# Nanobody mutations against a Bacillales pathogenicity island protein

The surface covered by the nanobody on its target, a pathogenicity island protein from Bacillales, consisted mostly of beta strands, along with one stretch of loop. It mixed aromatic and aliphatic side chains with polar and charged ones.

Target sequence: MQETHYEFNIDDELRKLGLLVGISEEIYYCSISRISTLYLENFGTKWVAWRETYDLQNNKRVSYRTIADGSFELVAARTKNYLNYIKRKQGIK

Starting nanobody (VHH): DVQLVESGGGLVQPGGSLRLSCAASGFTSRRYSMGWFRQAPGKEREFIGAIRVAVGITYYAVSEKGRFTISRDNSKNTLYLQMNSLRPEDTAVYYCAADGGFSFAPGDEVGYGYWGQGTLVTVSS

Modelled complex:
């Protein structure tokens, strides 16, 4: 089977999930709450979805939590599921 | 290679406004953070606010009550600090700081690897 010349646009695929482009093909993000941001980042050999939470009581403290790591397809799928879960918890459909 | 140059400090009357600038050069990507700190005589350096450059998300010190606004001009790689309703206790040397990643808390000065020389702001009638 010959390889197709299909153009896959990572920015557009991640925009479909509600992510904003920080740096094309490198980092994407969206706000989860007033104090939490989800990031999806390309580390070259793998993609990582993670979130940071800013401690309003301590300016020097941010916590980080990995949501998924692996291939683009895996991380995008896990991020979609995570964002759908967050929307349900917040009553956003 | 990385350089941060602050400007815009000076003498201002109480109630006045001042805009500080920090021009950044030498970064090879936008995967870094920039922050503003200040140090008054005899006091510890304190965090004002920061921005995650690639994503434009800002963080402010809890004690800051909207008198200070951080913004960035991506075309000039310049961070700004807009200071309004200035008070004598805002008198300090203001520092711009930066690091090449996202791996540290924005208010934790230990995480910033690059610092400007500082610019003096004096609020006095």
């Amino acid at each position: 089977m010959q390889e197709t010349h299909y153009e896959f646009n990572i920015d557009d695929e991640l925009r479909k999930l509600g992510l904003l482009v920080g740096i094309s093909e490198e980092i994407y993000y969206c706000s989860i709450s007033r104090i939490s941001t989800l990031y999806l980042e390309n580390f070259g050999t793998k993609w990582v979805a993670w979130r940071e939470t800013y401690d309003l009581q301590n300016n020097k403290r941010v916590s980080y939590r990995t949501i998924a790591d692996g291939s683009f397809e895996l991380v995008a799928a896990r991020t979609k599921n995570y964002l759908n879960y967050i929307k349900r918890k917040q009553g956003i459909k | 290679d990385v350089q941060l140059v602050e400007s815009g400090g000076g003498l201002v009357q109480p109630g006045g406004s001042l805009r500080l600038s920090c021009a950044a050069s030498g970064f090879t990507s936008r995967r870094y953070s920039m922050g503003w700190f200040r140090q008054a005589p005899g006091k510890e350096r304190e965090f004002i606010g920061a921005i995650r450059v690639a994503v434009g998300i800002t963080y402010y010190a809890v004690s800051e009550k909207g008198r200070f606004t951080i913004s960035r001009d991506n075309s000039k790689n310049t961070l700004y600090l807009q200071m309004n309703s200035l008070r004598p206790e805002d008198t300090a040397v203001y520092y711009c700081a930066a690091d090449g990643g996202f791996s540290f808390a924005p208010g934790d000065e230990v995480g910033y690897g690059y610092w400007g020389q500082g610019t003096l702001v004096t609020v006095s009638s």

All structures and effects on binding came from structure prediction, so they are presumably sensible estimates, but none was measured. Residues are numbered sequentially along each chain, without an antibody numbering scheme. Each mutant was made from the working design, the best one so far. At first this was the starting nanobody, which could not be placed on the target with confidence.

## P106K

P106K, in the binder's CDR3, decreased predicted affinity. Neither the proline nor the lysine version had a reliable pose, so contacts could not explain the difference.

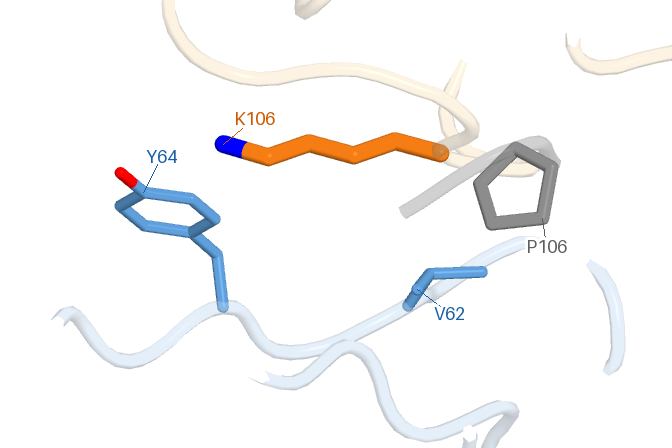
P106K near target Val62 and Tyr64, with the old binder laid onto the new pose (old side chain gray, new one orange, target residues blue). Each close-up shows one of several predicted models, with close polar atoms joined by dashes; only those that persist from model to model count as bonds in the text.

## R52I

Predicted affinity decreased with R52I in CDR2. A long, positive side chain became a branched hydrophobic one, but both poses were too uncertain to show why that mattered.

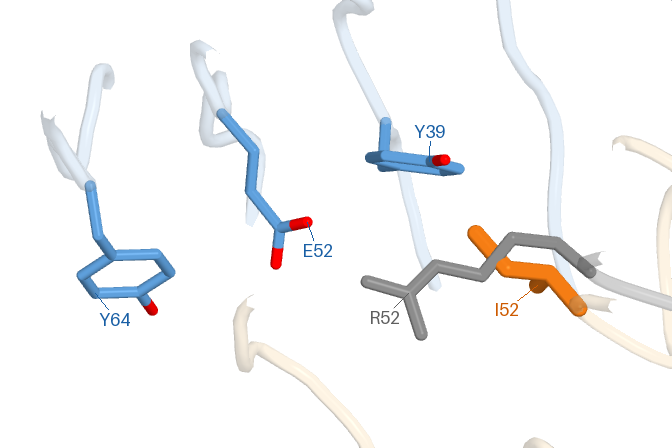
R52I with target Tyr39, Glu52 and Tyr64.

## S103R

S103R in CDR3 increased predicted affinity, and this mutant became the working design. The nanobody now had a well-defined pose, in which its Arg103 lay against target Trp50 and Tyr64. Arginine reaches much farther than serine, and its flat, charged tip pairs well with aromatic rings, which may have anchored the loop.

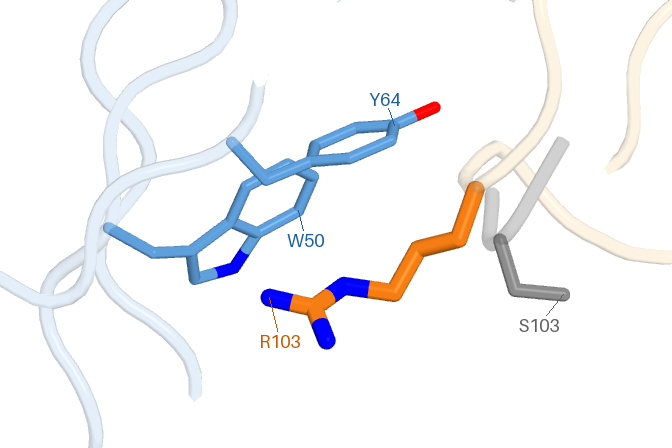
S103R with target Trp50 and Tyr64.

## Y59N and F104D

Together, Y59N in CDR2 and F104D in CDR3 decreased predicted affinity. Binder Tyr59 had hydrogen-bonded to target Glu52 and rested on target Tyr54, while binder Phe104 had made a backbone hydrogen bond to target Tyr64. With both rings replaced by small polar groups, the pose became uncertain. Neither mutation could be blamed individually.

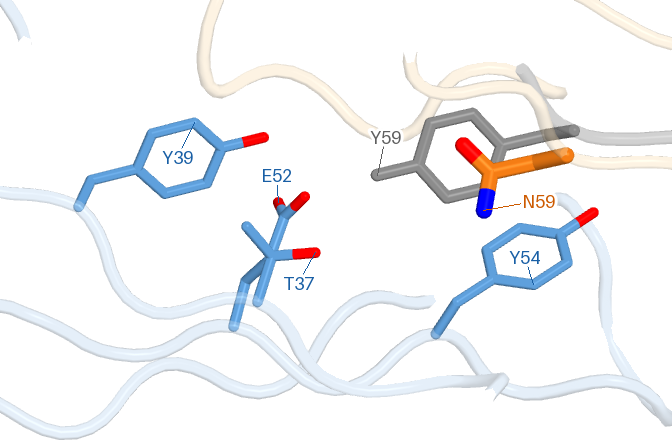
Y59N with target Thr37, Tyr39, Glu52 and Tyr54.

## R30Y and I57T

A large decrease in predicted affinity followed R30Y in CDR1 and I57T in CDR2. Binder Arg30 had hydrogen-bonded to the backbone of target Gly22 and touched target Ile23, and binder Ile57 had sat against target Tyr29 and Thr37. The mutant had no dependable placement. Losing arginine's reach, making position 57 smaller and more polar, or both could have been responsible.

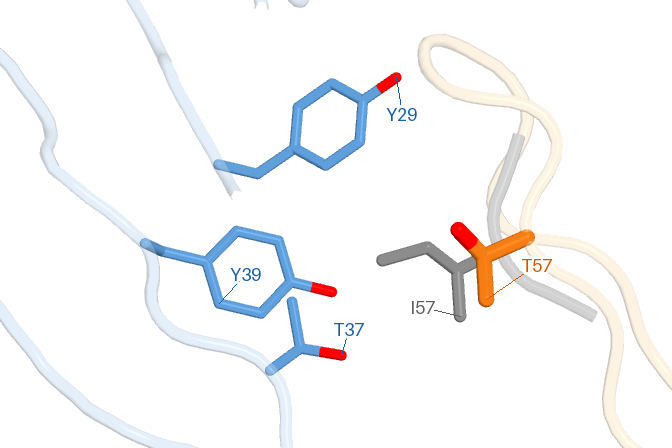
I57T with target Tyr29, Thr37 and Tyr39, the mutant laid onto the earlier design's pose.

## V55L

V55L in CDR2 sharply decreased predicted affinity. Binder Val55 had nestled against target Tyr29 and Tyr39, with a backbone hydrogen bond to the former. Leucine is only one carbon larger, yet the pose was no longer clear. Its length and different branching may have been hard to fit while keeping that bond.

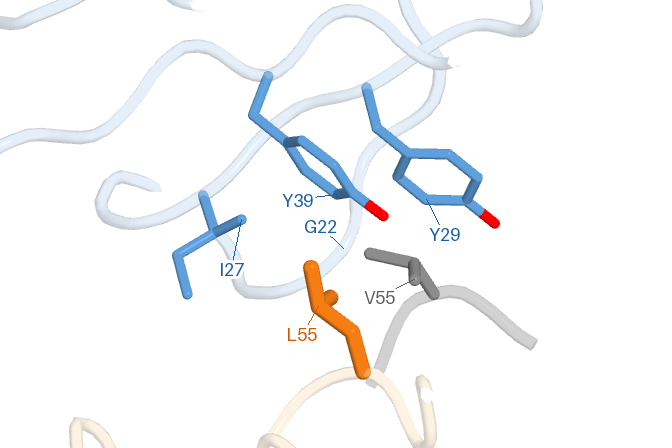
V55L with target Gly22, Ile27, Tyr29 and Tyr39.

## R52E and F104I

Pairing R52E with F104I greatly decreased predicted affinity. Binder Arg52 had formed a salt bridge with target Glu52, and the mutant could not be placed reliably. Putting one carboxylate opposite another probably caused repulsion. The isoleucine might also have disturbed the backbone hydrogen bond from binder position 104 to target Tyr64.

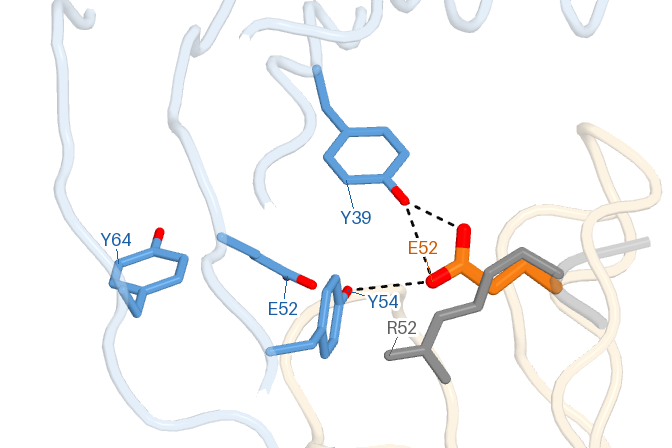
R52E with target Tyr39, Glu52, Tyr54 and Tyr64.

## F104Y and D108G

Predicted affinity decreased steeply with the CDR3 mutations F104Y and D108G. Binder Asp108 had leaned on target Lys60, and binder Phe104 had held its backbone hydrogen bond to target Tyr64. The mutant's pose was unresolved. Glycine may have loosened the loop, but its effect could not be separated from that of the added hydroxyl.

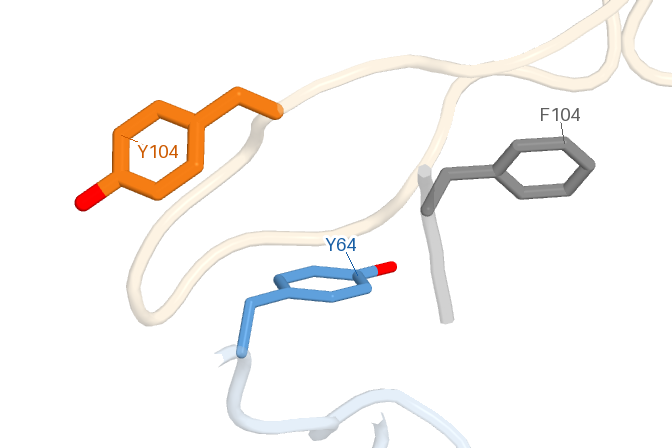
F104Y with target Tyr64, the mutant laid onto the earlier design's pose.

## S29Y

S29Y in CDR1 caused a large decrease in predicted affinity. Binder Ser29 had only grazed target Ile23 and Glu26, yet with tyrosine there was no convincing pose. Such faint contacts hardly explained the result, although the position may have lacked room for a ring.

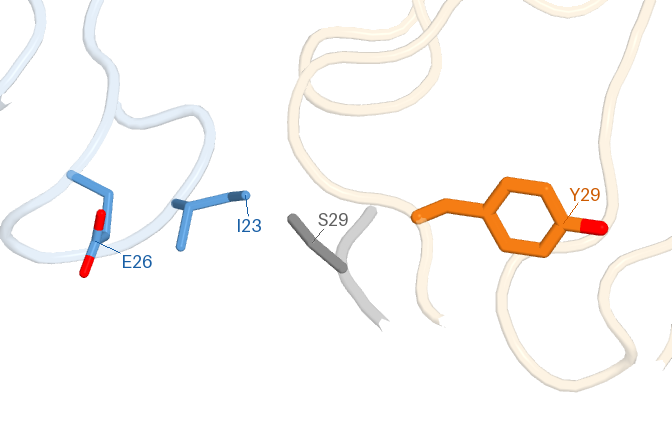
S29Y with target Ile23 and Glu26.

## R52N

With R52N, predicted affinity decreased greatly. Asparagine is short and neutral, so it could not replace the salt bridge to target Glu52, and the placement became doubtful. As a lone mutation, it suggested that charge, reach or both mattered at binder position 52.

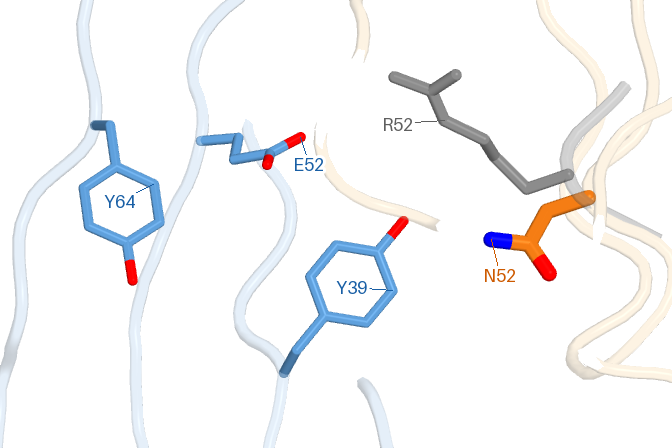
R52N with target Tyr39, Glu52 and Tyr64.

## R52Y and P106A

The mutant carrying R52Y and P106A showed a sharp decrease in predicted affinity. It gave up the charge that had paired with target Glu52, as well as the proline ring that had rested on target Tyr54 and Val62 and presumably stiffened CDR3. Either loss could have accounted for its uncertain pose.

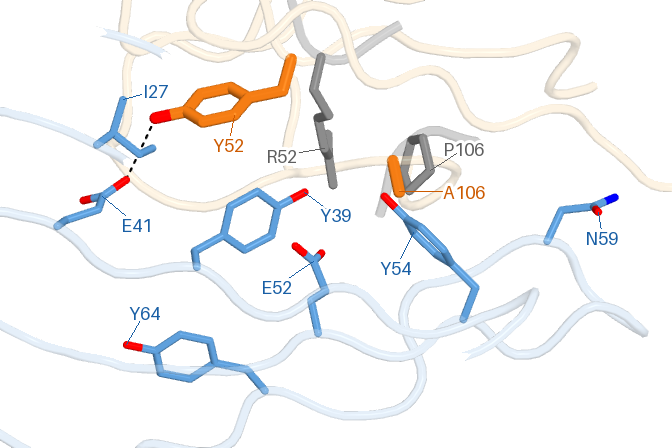
R52Y and P106A with target Ile27, Tyr39, Glu41, Glu52, Tyr54, Asn59 and Tyr64.

## R31L

R31L in CDR1 strongly decreased predicted affinity. Binder Arg31 had formed a salt bridge with target Glu41, and the leucine mutant had no trustworthy pose. A hydrocarbon side chain probably left that glutamate without a partner.

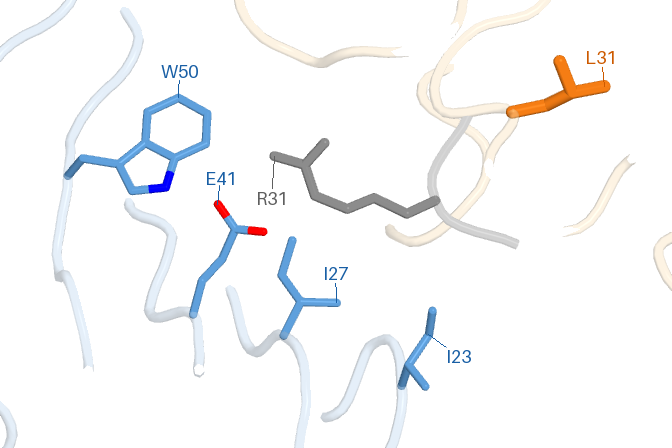
R31L with target Ile23, Ile27, Glu41 and Trp50, the mutant laid onto the earlier design's pose.

## R52H

Predicted affinity decreased by a wide margin with R52H. Histidine is shorter than arginine and mostly uncharged at neutral pH, so it was probably a poor partner for target Glu52. The pose was again ill-defined.

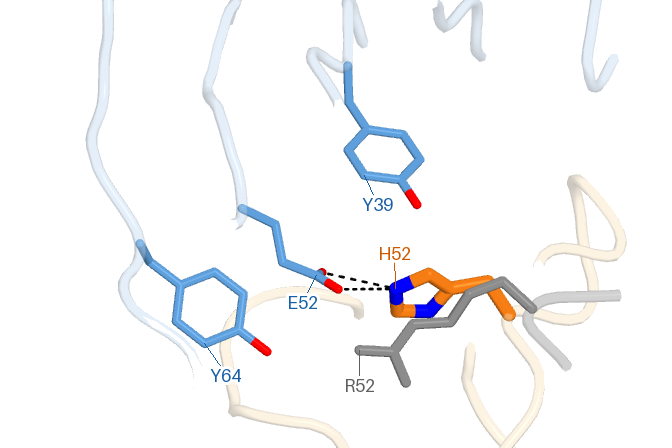
R52H with target Tyr39, Glu52 and Tyr64.

## Y59D

Y59D decreased predicted affinity. Binder Asp59 still touched target Tyr54 but lacked the tyrosine's hydrogen bond to target Glu52, which its negative charge may also have repelled. Elsewhere, binder Phe47 lost contact with target Asn59, binder Val55 parted from target Tyr39, and binder Ile57 traded target Thr37 for Tyr39. The tyrosine therefore seemed to help seat its neighbours as well.

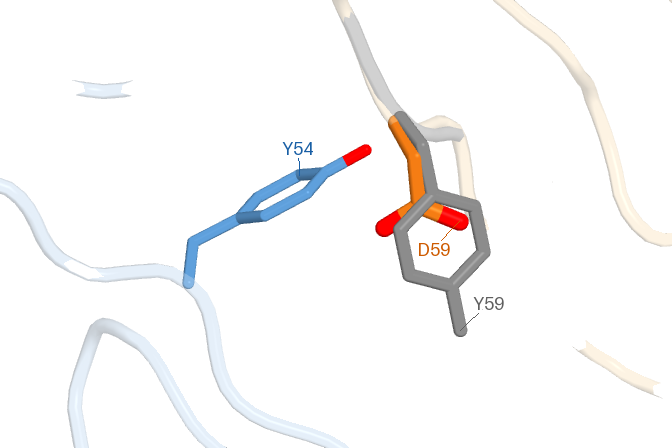
Y59D with target Tyr54, the old binder laid onto the new pose.

## R31N

R31N brought a large decrease in predicted affinity. The charge that had paired with target Glu41 was gone, and the nanobody had no clear placement. A polar replacement had now fared poorly, like the hydrophobic one, suggesting a need for a long, positive side chain.

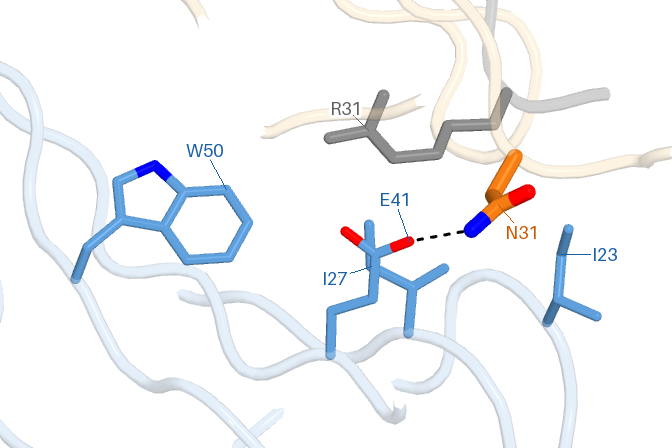
R31N with target Ile23, Ile27, Glu41 and Trp50.

## R52K

R52K greatly increased predicted affinity and joined S103R in the working design. Binder Lys52 kept the salt bridge with target Glu52 and also lay against target Tyr39. Lysine's slimmer tip may have fitted better beside the ring while supplying the positive charge that the other replacements lacked.

Contacts shifted elsewhere too. Binder Arg31 now touched target Ile27, binder Tyr59 pressed against target Glu52, and binder Tyr60 gained a backbone hydrogen bond to target Tyr54. Binder Ala105 lost its contacts with target Arg61 and Val62.

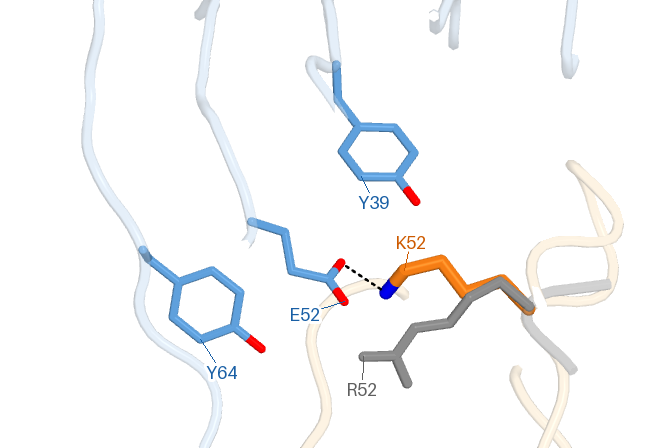
R52K with target Tyr39, Glu52 and Tyr64.

## R31K and D99S

Predicted affinity increased with R31K in CDR1 and D99S in CDR3, and both were kept. In the working design, binder Arg31 had by then formed salt bridges with target Glu26 and Glu41 and touched target Ile27. Lysine preserved all of these and added contact with target Ile23. Binder position 99 made no consistent target contact as either aspartate or serine. The new packing may have helped, but so might an indirect effect of D99S on CDR3, and no mutant separated the two.

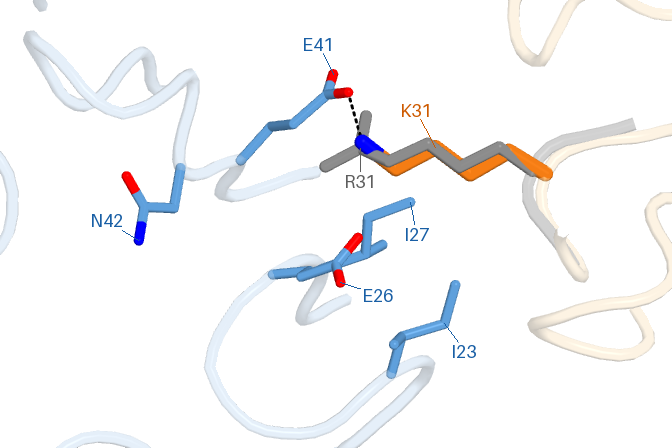
R31K with target Ile23, Glu26, Ile27, Glu41 and Asn42.

## The final design

The best design overall carried R31K, R52K, D99S and S103R. Its predicted affinity had increased greatly over the starting nanobody's, and its interface was modelled with confidence.

Final sequence: DVQLVESGGGLVQPGGSLRLSCAASGFTSRKYSMGWFRQAPGKEREFIGAIKVAVGITYYAVSEKGRFTISRDNSKNTLYLQMNSLRPEDTAVYYCAASGGFRFAPGDEVGYGYWGQGTLVTVSS

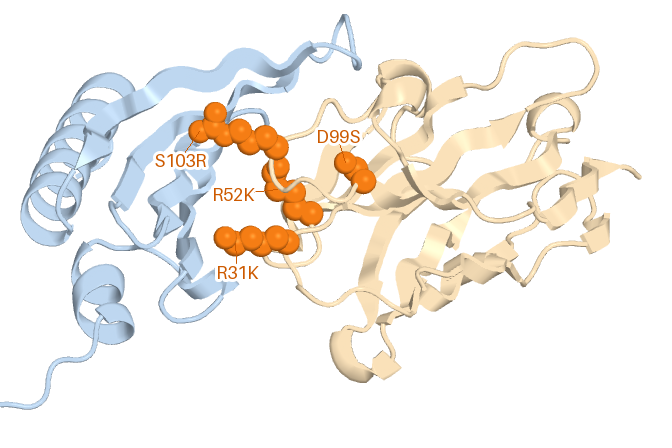
The whole final complex, with the target pale blue, the binder pale orange and side chains that differ from the start as orange spheres.

## What the target wanted from a binder

The predictions favored long, positive side chains at three binder positions: Lys31 between target Glu26 and Glu41, Lys52 beside target Glu52 and Tyr39, and Arg103 against target Trp50 and Tyr64. Lysine was clearly preferred to arginine at position 52, whereas at position 31 it was tested only alongside D99S.

Around these, the predictions favored a compact binder Val55 against target Tyr29 and Tyr39, and an aromatic hydrogen-bond donor, binder Tyr59, against target Glu52 and Tyr54. Binder Arg30, Ile57, Phe104, Pro106 and Asp108 also lined the interface and seemed worth keeping, although the evidence came mostly from paired mutations.

The binder changes to avoid, by these predictions, were removing the positive charge at 31 or 52, putting an acid at 59, and adding bulk at 29 or 55.